The surface in question is a stretch of beta strands, edged by loops and short pieces of helix, on the glycine cleavage system H protein of Beijerinckia indica subsp. indica. It mixes acidic side chains with hydrophobic ones, and the binder that covers it is a 120-residue nanobody. Every structure and every change in binding described here comes from computation, and none is a lab measurement.

The target sequence: MSITRYTKDHEYIRVEGETGTVGITDYAQSQLGDVVFVELPAIGKALTKGGEAAVVESVKAASEIYAPVSGEVVAVNEALAEAPGTVNEDAAGKGWFLQIKLADAKELDGLMDEAGYQDFLKTL

The starting nanobody: QVQLVESGGALVQPGGSLRLSCAASGFTVSERTVSWYRQAPGKEREWVAAIGGGSGRTSYEDSVKGRFTISRDDARNTVYLQMNSLKPEDTAVYYCARALSGLSGFGKYWGQGTQVTVSS

Modelled complex:
Amino acid sequence: MSITRYTKDHEYIRVEGETGTVGITDYAQSQLGDVVFVELPAIGKALTKGGEAAVVESVKAASEIYAPVSGEVVAVNEALAEAPGTVNEDAAGKGWFLQIKLADAKELDGLMDEAGYQDFLKTL
Amino acid sequence: QVQLVESGGALVQPGGSLRLSCAASGFTVSERTVSWYRQAPGKEREWVAAIGGGSGRTSYEDSVKGRFTISRDDARNTVYLQMNSLKPEDTAVYYCARALSGLSGFGKYWGQGTQVTVSS
Repeated sequence: MSITRYTKDHEYIRVEGETGTVGITDYAQSQLGDVVFVELPAIGKALTKGGEAAVVESVKAASEIYAPVSGEVVAVNEALAEAPGTVNEDAAGKGWFLQIKLADAKELDGLMDEAGYQDFLKTL
Repeated sequence: QVQLVESGGALVQPGGSLRLSCAASGFTVSERTVSWYRQAPGKEREWVAAIGGGSGRTSYEDSVKGRFTISRDDARNTVYLQMNSLKPEDTAVYYCARALSGLSGFGKYWGQGTQVTVSS
């Protein structure tokens, strides 16, 4: 009932109905190391595909997290403010960043599925 | 191009205070997360504090909570670190930093650093 898509910037979006849960992949958290800070967007913010959605920061690295698709922020994982290491512990599950209501589900067609993402990782 | 220039480092006595500045160019500090890091001699660089671009939400490493305050002045495009109740353990080169664009790079933009020495 859900589909998961990936970007070349190591974001994932897991879609159920018209809502997508966005986070970073296990590969990304492993490359960042211990996450110390996550900046999340305001609920209600309109995101554009490829636009800035969040920031993740570790001791050795920091990066902007881009929206995999366009949509409105409907939830954020407030637990990351107090426990940013959750991103390292369970990036695909409890370490989710935000949820959006998709503006255009066709934007998912340009993203990689799991097999495509695994092939992409081999080129790195 | 993104630049970060730190200033305000000095020699100070234990218990003293300093305010560090991080002047930014090539981006707007109110639109990006900016962080302070420090590196003591012979140690790895460690995260100290961050101020979020949008909300201005702040976060601190446990050992500096209650003593250090990160803030920003949007008109001067500058981020500050107010350091109070300084201890010898706070002696380090202090750097400000901003994230690279996207996770594909896994790095940061860094300033040149400013030396803080806490000693009698």

Each step makes one or more substitutions in the template, meaning the best design so far, and is compared with it. Residues are numbered sequentially along each chain, without an antibody numbering scheme.

## Step 1: Positions 50, 59 and 104

Could A to L at position 50 and S to G at position 59, both in CDR2, together with S to E at position 104 in CDR3, boost binding? No, predicted binding stays about level.

The substitutions add bulk, remove a hydroxyl and introduce a negative charge. Neither this variant nor the starting nanobody can be placed on the target with confidence, so there are no reliable contacts to compare. The start remains the template.

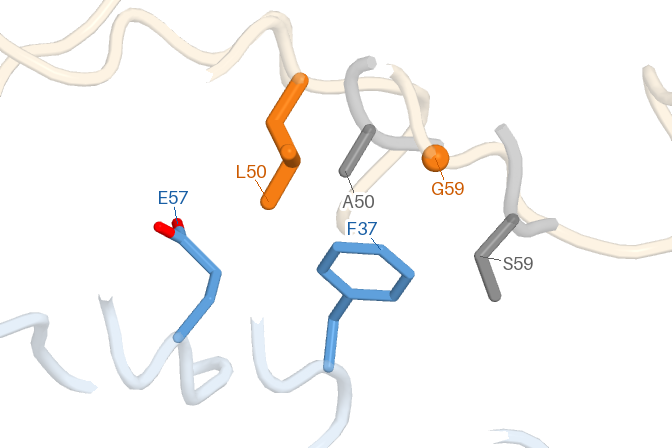
A to L at position 50 and S to G at position 59 near target F37 and E57, with old side chains in gray, new ones in orange and target residues in blue. Dashes in these pictures mark polar contacts in a single prediction; only those that persist from model to model count as bonds in the text.

## Step 2: Glutamate at 52

Does G to E at position 52 improve affinity? No, predicted affinity drops.

This CDR2 glycine gives way to an acid, which may sit poorly against a surface rich in glutamates. That is only an inference, since the nanobody's placement is uncertain before and after. G52 stays.

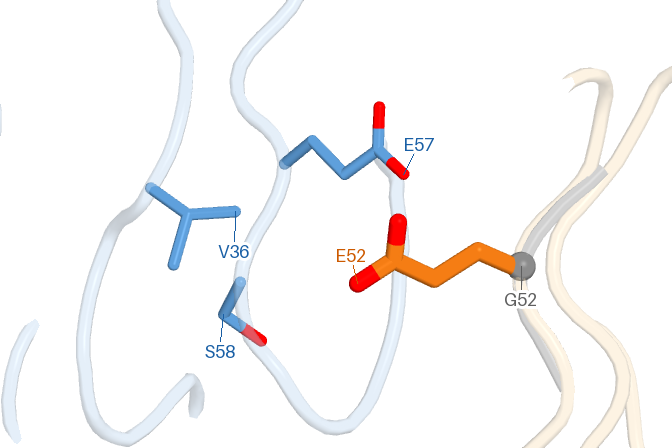
G to E at position 52 near target V36, E57 and S58, with the old binder laid onto the new pose.

## Step 3: Positions 35, 102 and 106

What do S to K at position 35, G to R at position 102 and F to W at position 106 do to binding? They are predicted to impair it.

The first is in CDR1, the others are in CDR3, and all three enlarge the side chain. Without a trustworthy complex or a test of each alone, none can take the blame. The set is dropped.

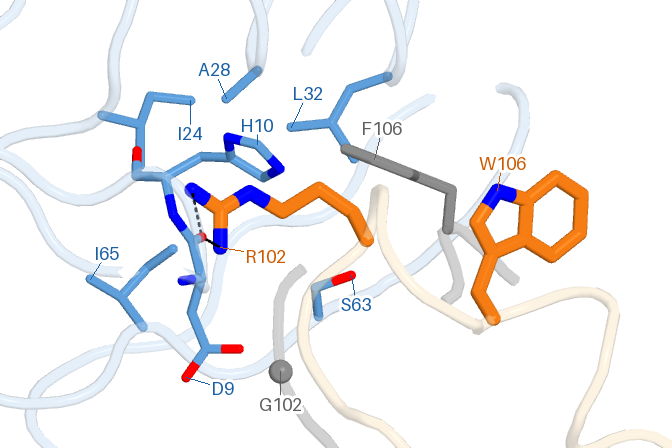
F to W at position 106 and G to R at position 102, with target residues including D9, H10, L32 and I65.

## Step 4: Positions 31, 35 and 53

Could E to Y at position 31, S to R at position 35 and G to N at position 53 strengthen binding? No, they are expected to reduce it.

CDR1 loses an acid and gains a base, while CDR2 gains an amide. Extra positive charge sounds suitable for an acidic target, but it is not enough here. The arrangement of the chains stays too uncertain to say why, and the template is unchanged.

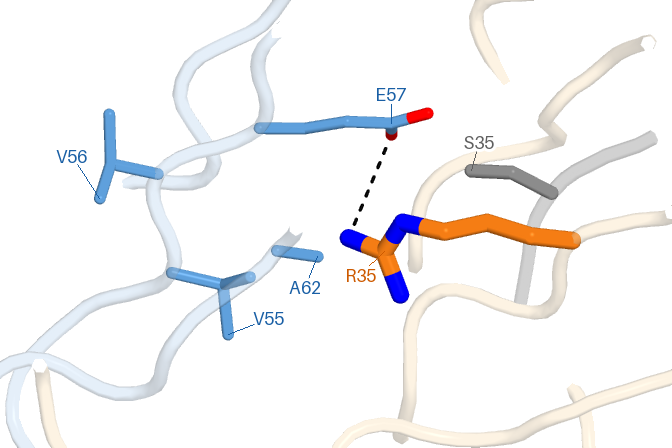
S to R at position 35 near target V55, V56, E57 and A62.

## Step 5: Positions 32, 33 and 35

Does affinity improve with R to H at position 32, T to M at position 33 and S to R at position 35? No, computed affinity falls.

These CDR1 substitutions also yield no dependable contacts and are discarded. Every variant with a long, basic side chain at position 35 fares worse, which hints at limited room there, though that change never comes alone.

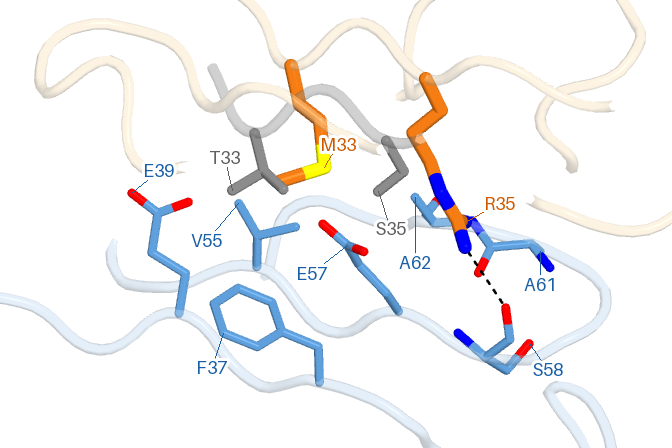
T to M at position 33 and S to R at position 35, with target residues including F37, V55 and E57.

## Step 6: Isoleucine at 52

What does G to I at position 52 do to binding? It leaves predicted binding about the same.

The complex is still poorly defined, but a branched hydrophobic residue is tolerated at this CDR2 site where glutamate is not. Losing glycine's flexibility therefore seems unlikely to explain step 2 by itself. The template keeps G52.

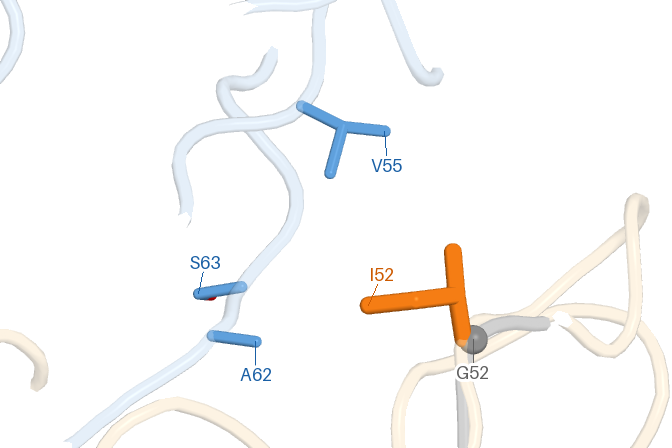
G to I at position 52 near target V55, A62 and S63, with the old binder overlaid on the new pose.

## Step 7: Serine at 57

Could R to S at position 57 boost binding? No, modelled binding holds roughly level.

A long, charged CDR2 side chain becomes a short polar one. Since neither design settles convincingly on the target, this says little about what arginine might do in a well-formed interface. R57 is retained.

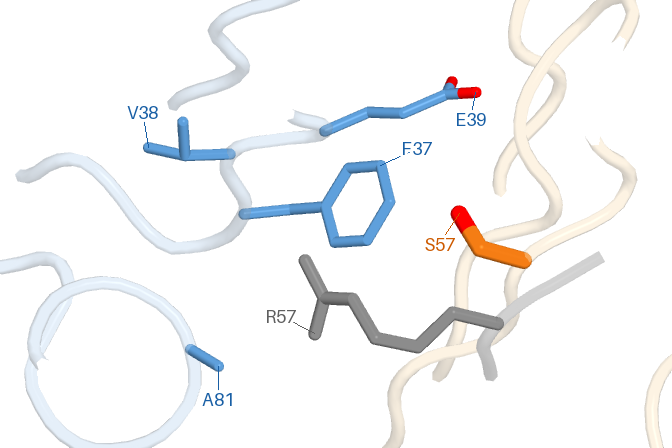
R to S at position 57 near target F37, V38, E39 and A81.

## Step 8: Arginine at 52

Does G to R at position 52 raise affinity? No, affinity is predicted to drop.

Both charges now fare worse at this CDR2 position, while isoleucine is neutral. Perhaps the site is partly buried, making it costly to strip water from either charge. No reliable contacts are available to check that idea, and glycine stays.

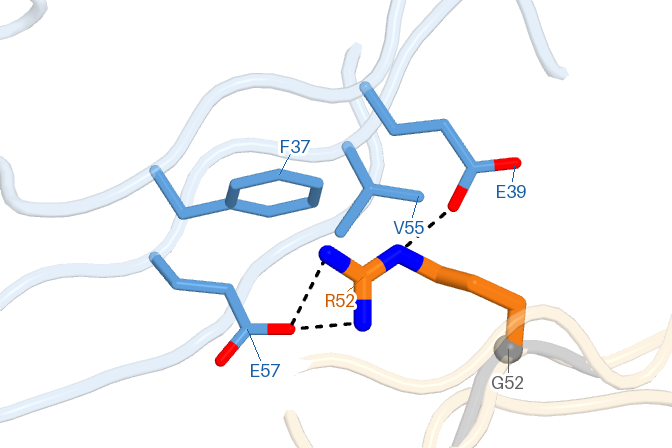
G to R at position 52 near target F37, E39, V55 and E57, with the old binder superimposed on the new pose.

## Step 9: Valine at 57

How does R to V at position 57 affect binding? Predicted binding is essentially unchanged.

The short, hydrophobic V57 makes no consistent contact with the target, and the template's uncertain placement offers nothing to compare it with. The substitution is set aside.

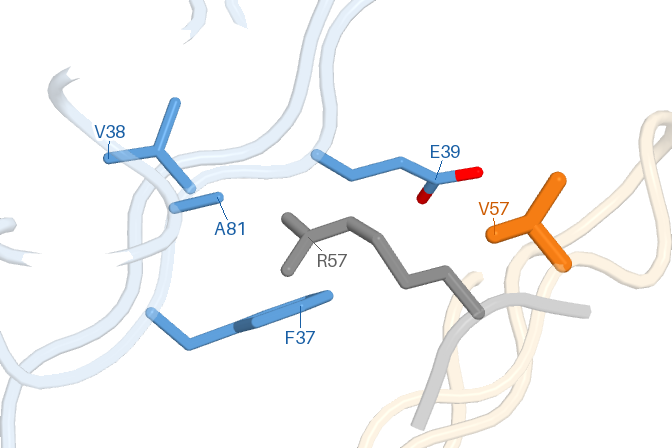
R to V at position 57 near target F37, V38, E39 and A81.

## Step 10: Phenylalanine at 108

Could K to F at position 108 strengthen binding? Yes, it gives a large predicted boost.

With lysine at this CDR3 position, the nanobody has no well-defined placement. With phenylalanine, the ring rests against target K60, A61 and A62, where a loop runs into a strand. Alanine methyl groups and the carbon stem of a lysine suit a hydrophobic partner, whereas the binder's K108 may have been repelled by target K60. This variant becomes the template.

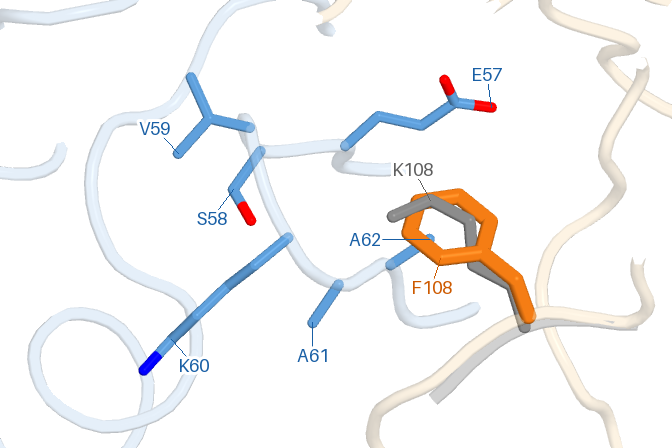
K to F at position 108 beside the target stretch from E57 to A62.

## Step 11: Lysine at 32

Does R to K at position 32 improve affinity? Yes, computed affinity improves greatly.

In CDR1, R32 forms salt bridges with target E52 and E64, and K32 keeps the same partners. Elsewhere, the binder's S104 comes to lie against target D9. Lysine's more compact charged tip may fit between the acids in a way that lets CDR3 settle, though the contacts alone hardly explain so large a gain. K32 is carried forward.

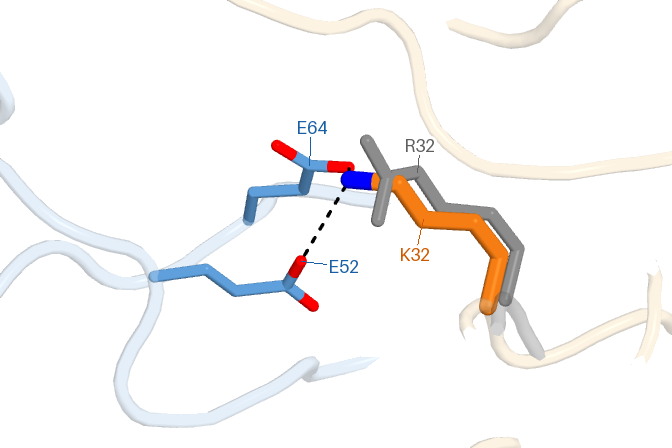
R to K at position 32 with target E52 and E64.

## Step 12: Tyrosine at 103

What does L to Y at position 103 do to binding? It leaves modelled binding about where it was.

In this template, L103 in CDR3 only grazes target D9, while the larger tyrosine leans against it more fully. Covering a charged loop residue probably offers little hydrophobic reward, so closer contact need not help. L103 stays.

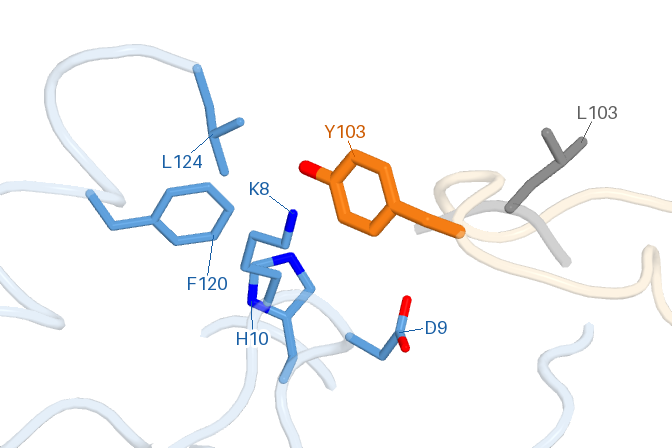
L to Y at position 103 with target K8, D9, H10, F120 and L124.

## Step 13: Aspartate at 102

Could G to D at position 102 boost binding? No, it is predicted to reduce binding sharply.

The backbone of G102 in CDR3 hydrogen-bonds to target Y66. Aspartate loses that bond and finds no lasting contact of its own, and the binder's S104 no longer nestles against target D9. Glycine may permit a backbone shape that aspartate resists, and a new acid could be unwelcome on this surface. The template keeps G102.

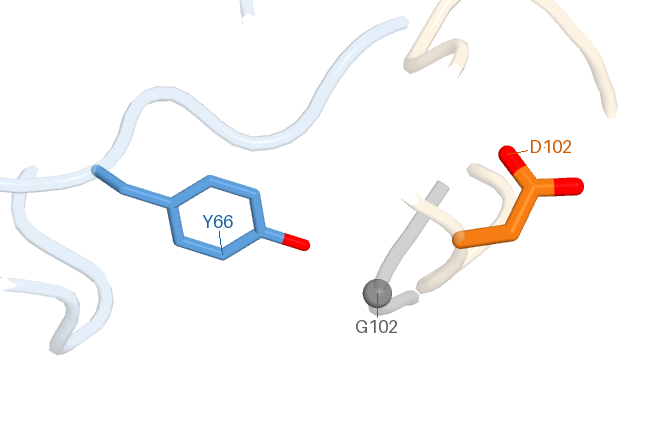
G to D at position 102 with target Y66.

## Step 14: Tyrosine at 57

Is affinity any better with R to Y at position 57? No, predicted affinity drops steeply.

R57 lies against target F37 and A81 and hydrogen-bonds to the backbone of target V38. Tyrosine merely brushes F37. The binder also loses the packing of T33 against target F37 and of S104 against target D9, along with a hydrogen bond from its S55 backbone to target E39. New backbone bonds from its L100 to target A62 and E64 do not compensate.

Arginine seems to suit this spot by combining a flexible stem with a hydrogen-bonding tip. Serine and valine may have looked harmless because that earlier template had no settled interface to lose. R57 stays.

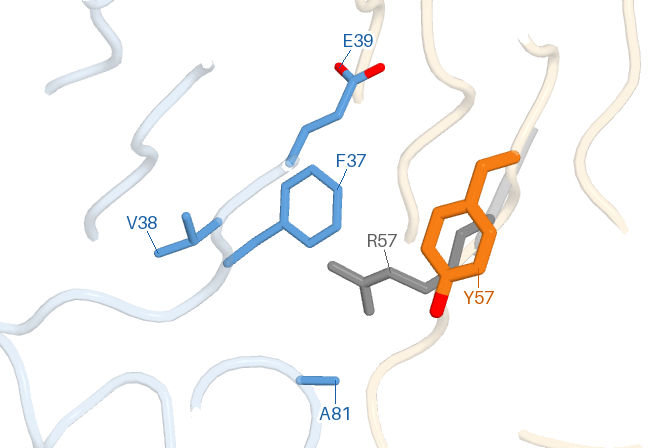
R to Y at position 57 with target F37, V38, E39 and A81.

## Step 15: Positions 53, 100 and 108

What do G to N at position 53, L to R at position 100 and F to I at position 108 do to binding? Together they greatly enhance predicted binding.

In CDR2, N53 sits against target E39, which glycine only skimmed, although the binder's S55 loses its hydrogen bonds to that acid. In CDR3, L100 lightly touches target E64 and Y66, while R100 just reaches E64. I108 keeps the contact with target A61 and A62 but gives up K60.

Fuller contact at position 53 or added positive charge near the target's acids could contribute, but no substitution is tested alone. All three enter the template.

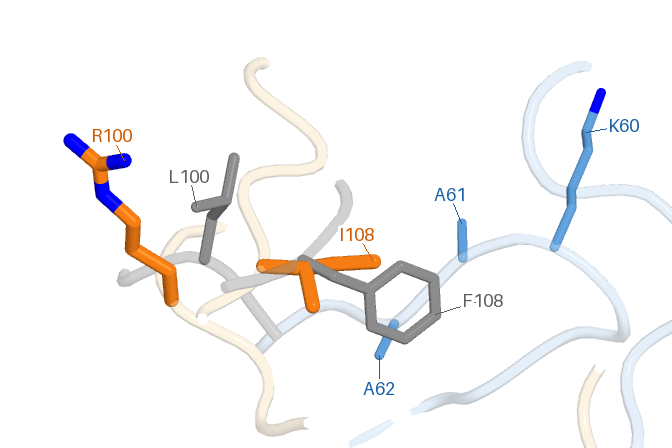
F to I at position 108 and L to R at position 100, with target K60, A61 and A62.

## Step 16: Valine at 101

Could S to V at position 101 strengthen binding? No, it is expected to weaken binding severely.

S101 in CDR3 pairs its backbone with that of target E64, as neighbouring strands do. Valine loses this hydrogen bond and makes only glancing contact with target S63, E64 and Y66. The binder's F106 also loses its packing against target Q31. The branched side chain plausibly pushes the loop out of position, and S101 is retained.

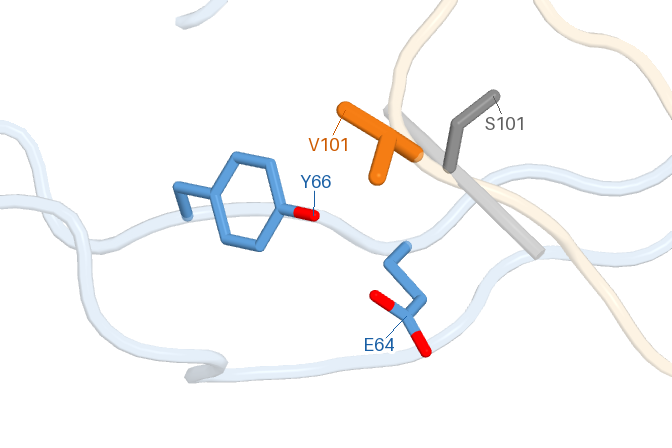
S to V at position 101 with target E64 and Y66.

## What this target wants

The best design overall comes from step 15. It differs from the start by R to K at position 32, G to N at position 53, L to R at position 100 and K to I at position 108. It is predicted to bind far better than the start, and its interface is modelled with confidence.

Its sequence: QVQLVESGGALVQPGGSLRLSCAASGFTVSEKTVSWYRQAPGKEREWVAAIGNGSGRTSYEDSVKGRFTISRDDARNTVYLQMNSLKPEDTAVYYCARARSGLSGFGIYWGQGTQVTVSS

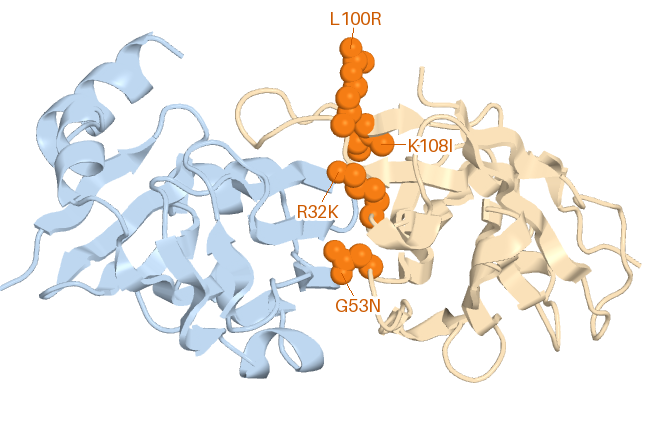
The whole final complex, with the target in pale blue, the binder in pale orange and side chains that differ from the start as orange spheres.

The predictions most clearly favor a hydrophobic residue at binder position 108, either F or I, against target A61 and A62, and lysine at position 32, paired with target E52 and E64. The binder's R98 also forms a salt bridge with E64. N53 and R100 are supported only as a package with I108.

In CDR3, they favor the small residues S101 and G102, whose backbones bond to target E64 and Y66. In the final model, L103 nestles among target H10, I24, L32, S63 and I65, S104 hydrogen-bonds to target D9, and F106 covers target Q31 and L32.

Target F37 is surrounded by the binder's T33, A50, R57 and S59, with the arginine also reaching the target backbone. The binder's S35 hydrogen-bonds to target E57, while framework residues Y37 and W47 hold the target stretch from E57 to A61.

The predictions argue against valine at 101, aspartate at 102, tyrosine at 57, lysine at 108 and either charge at 52. More tentatively, they disfavor long, basic side chains at 35. On this acidic surface they favor positive charge at particular sites, supported by hydrophobic packing and a CDR3 backbone that can lie close to the target's strand.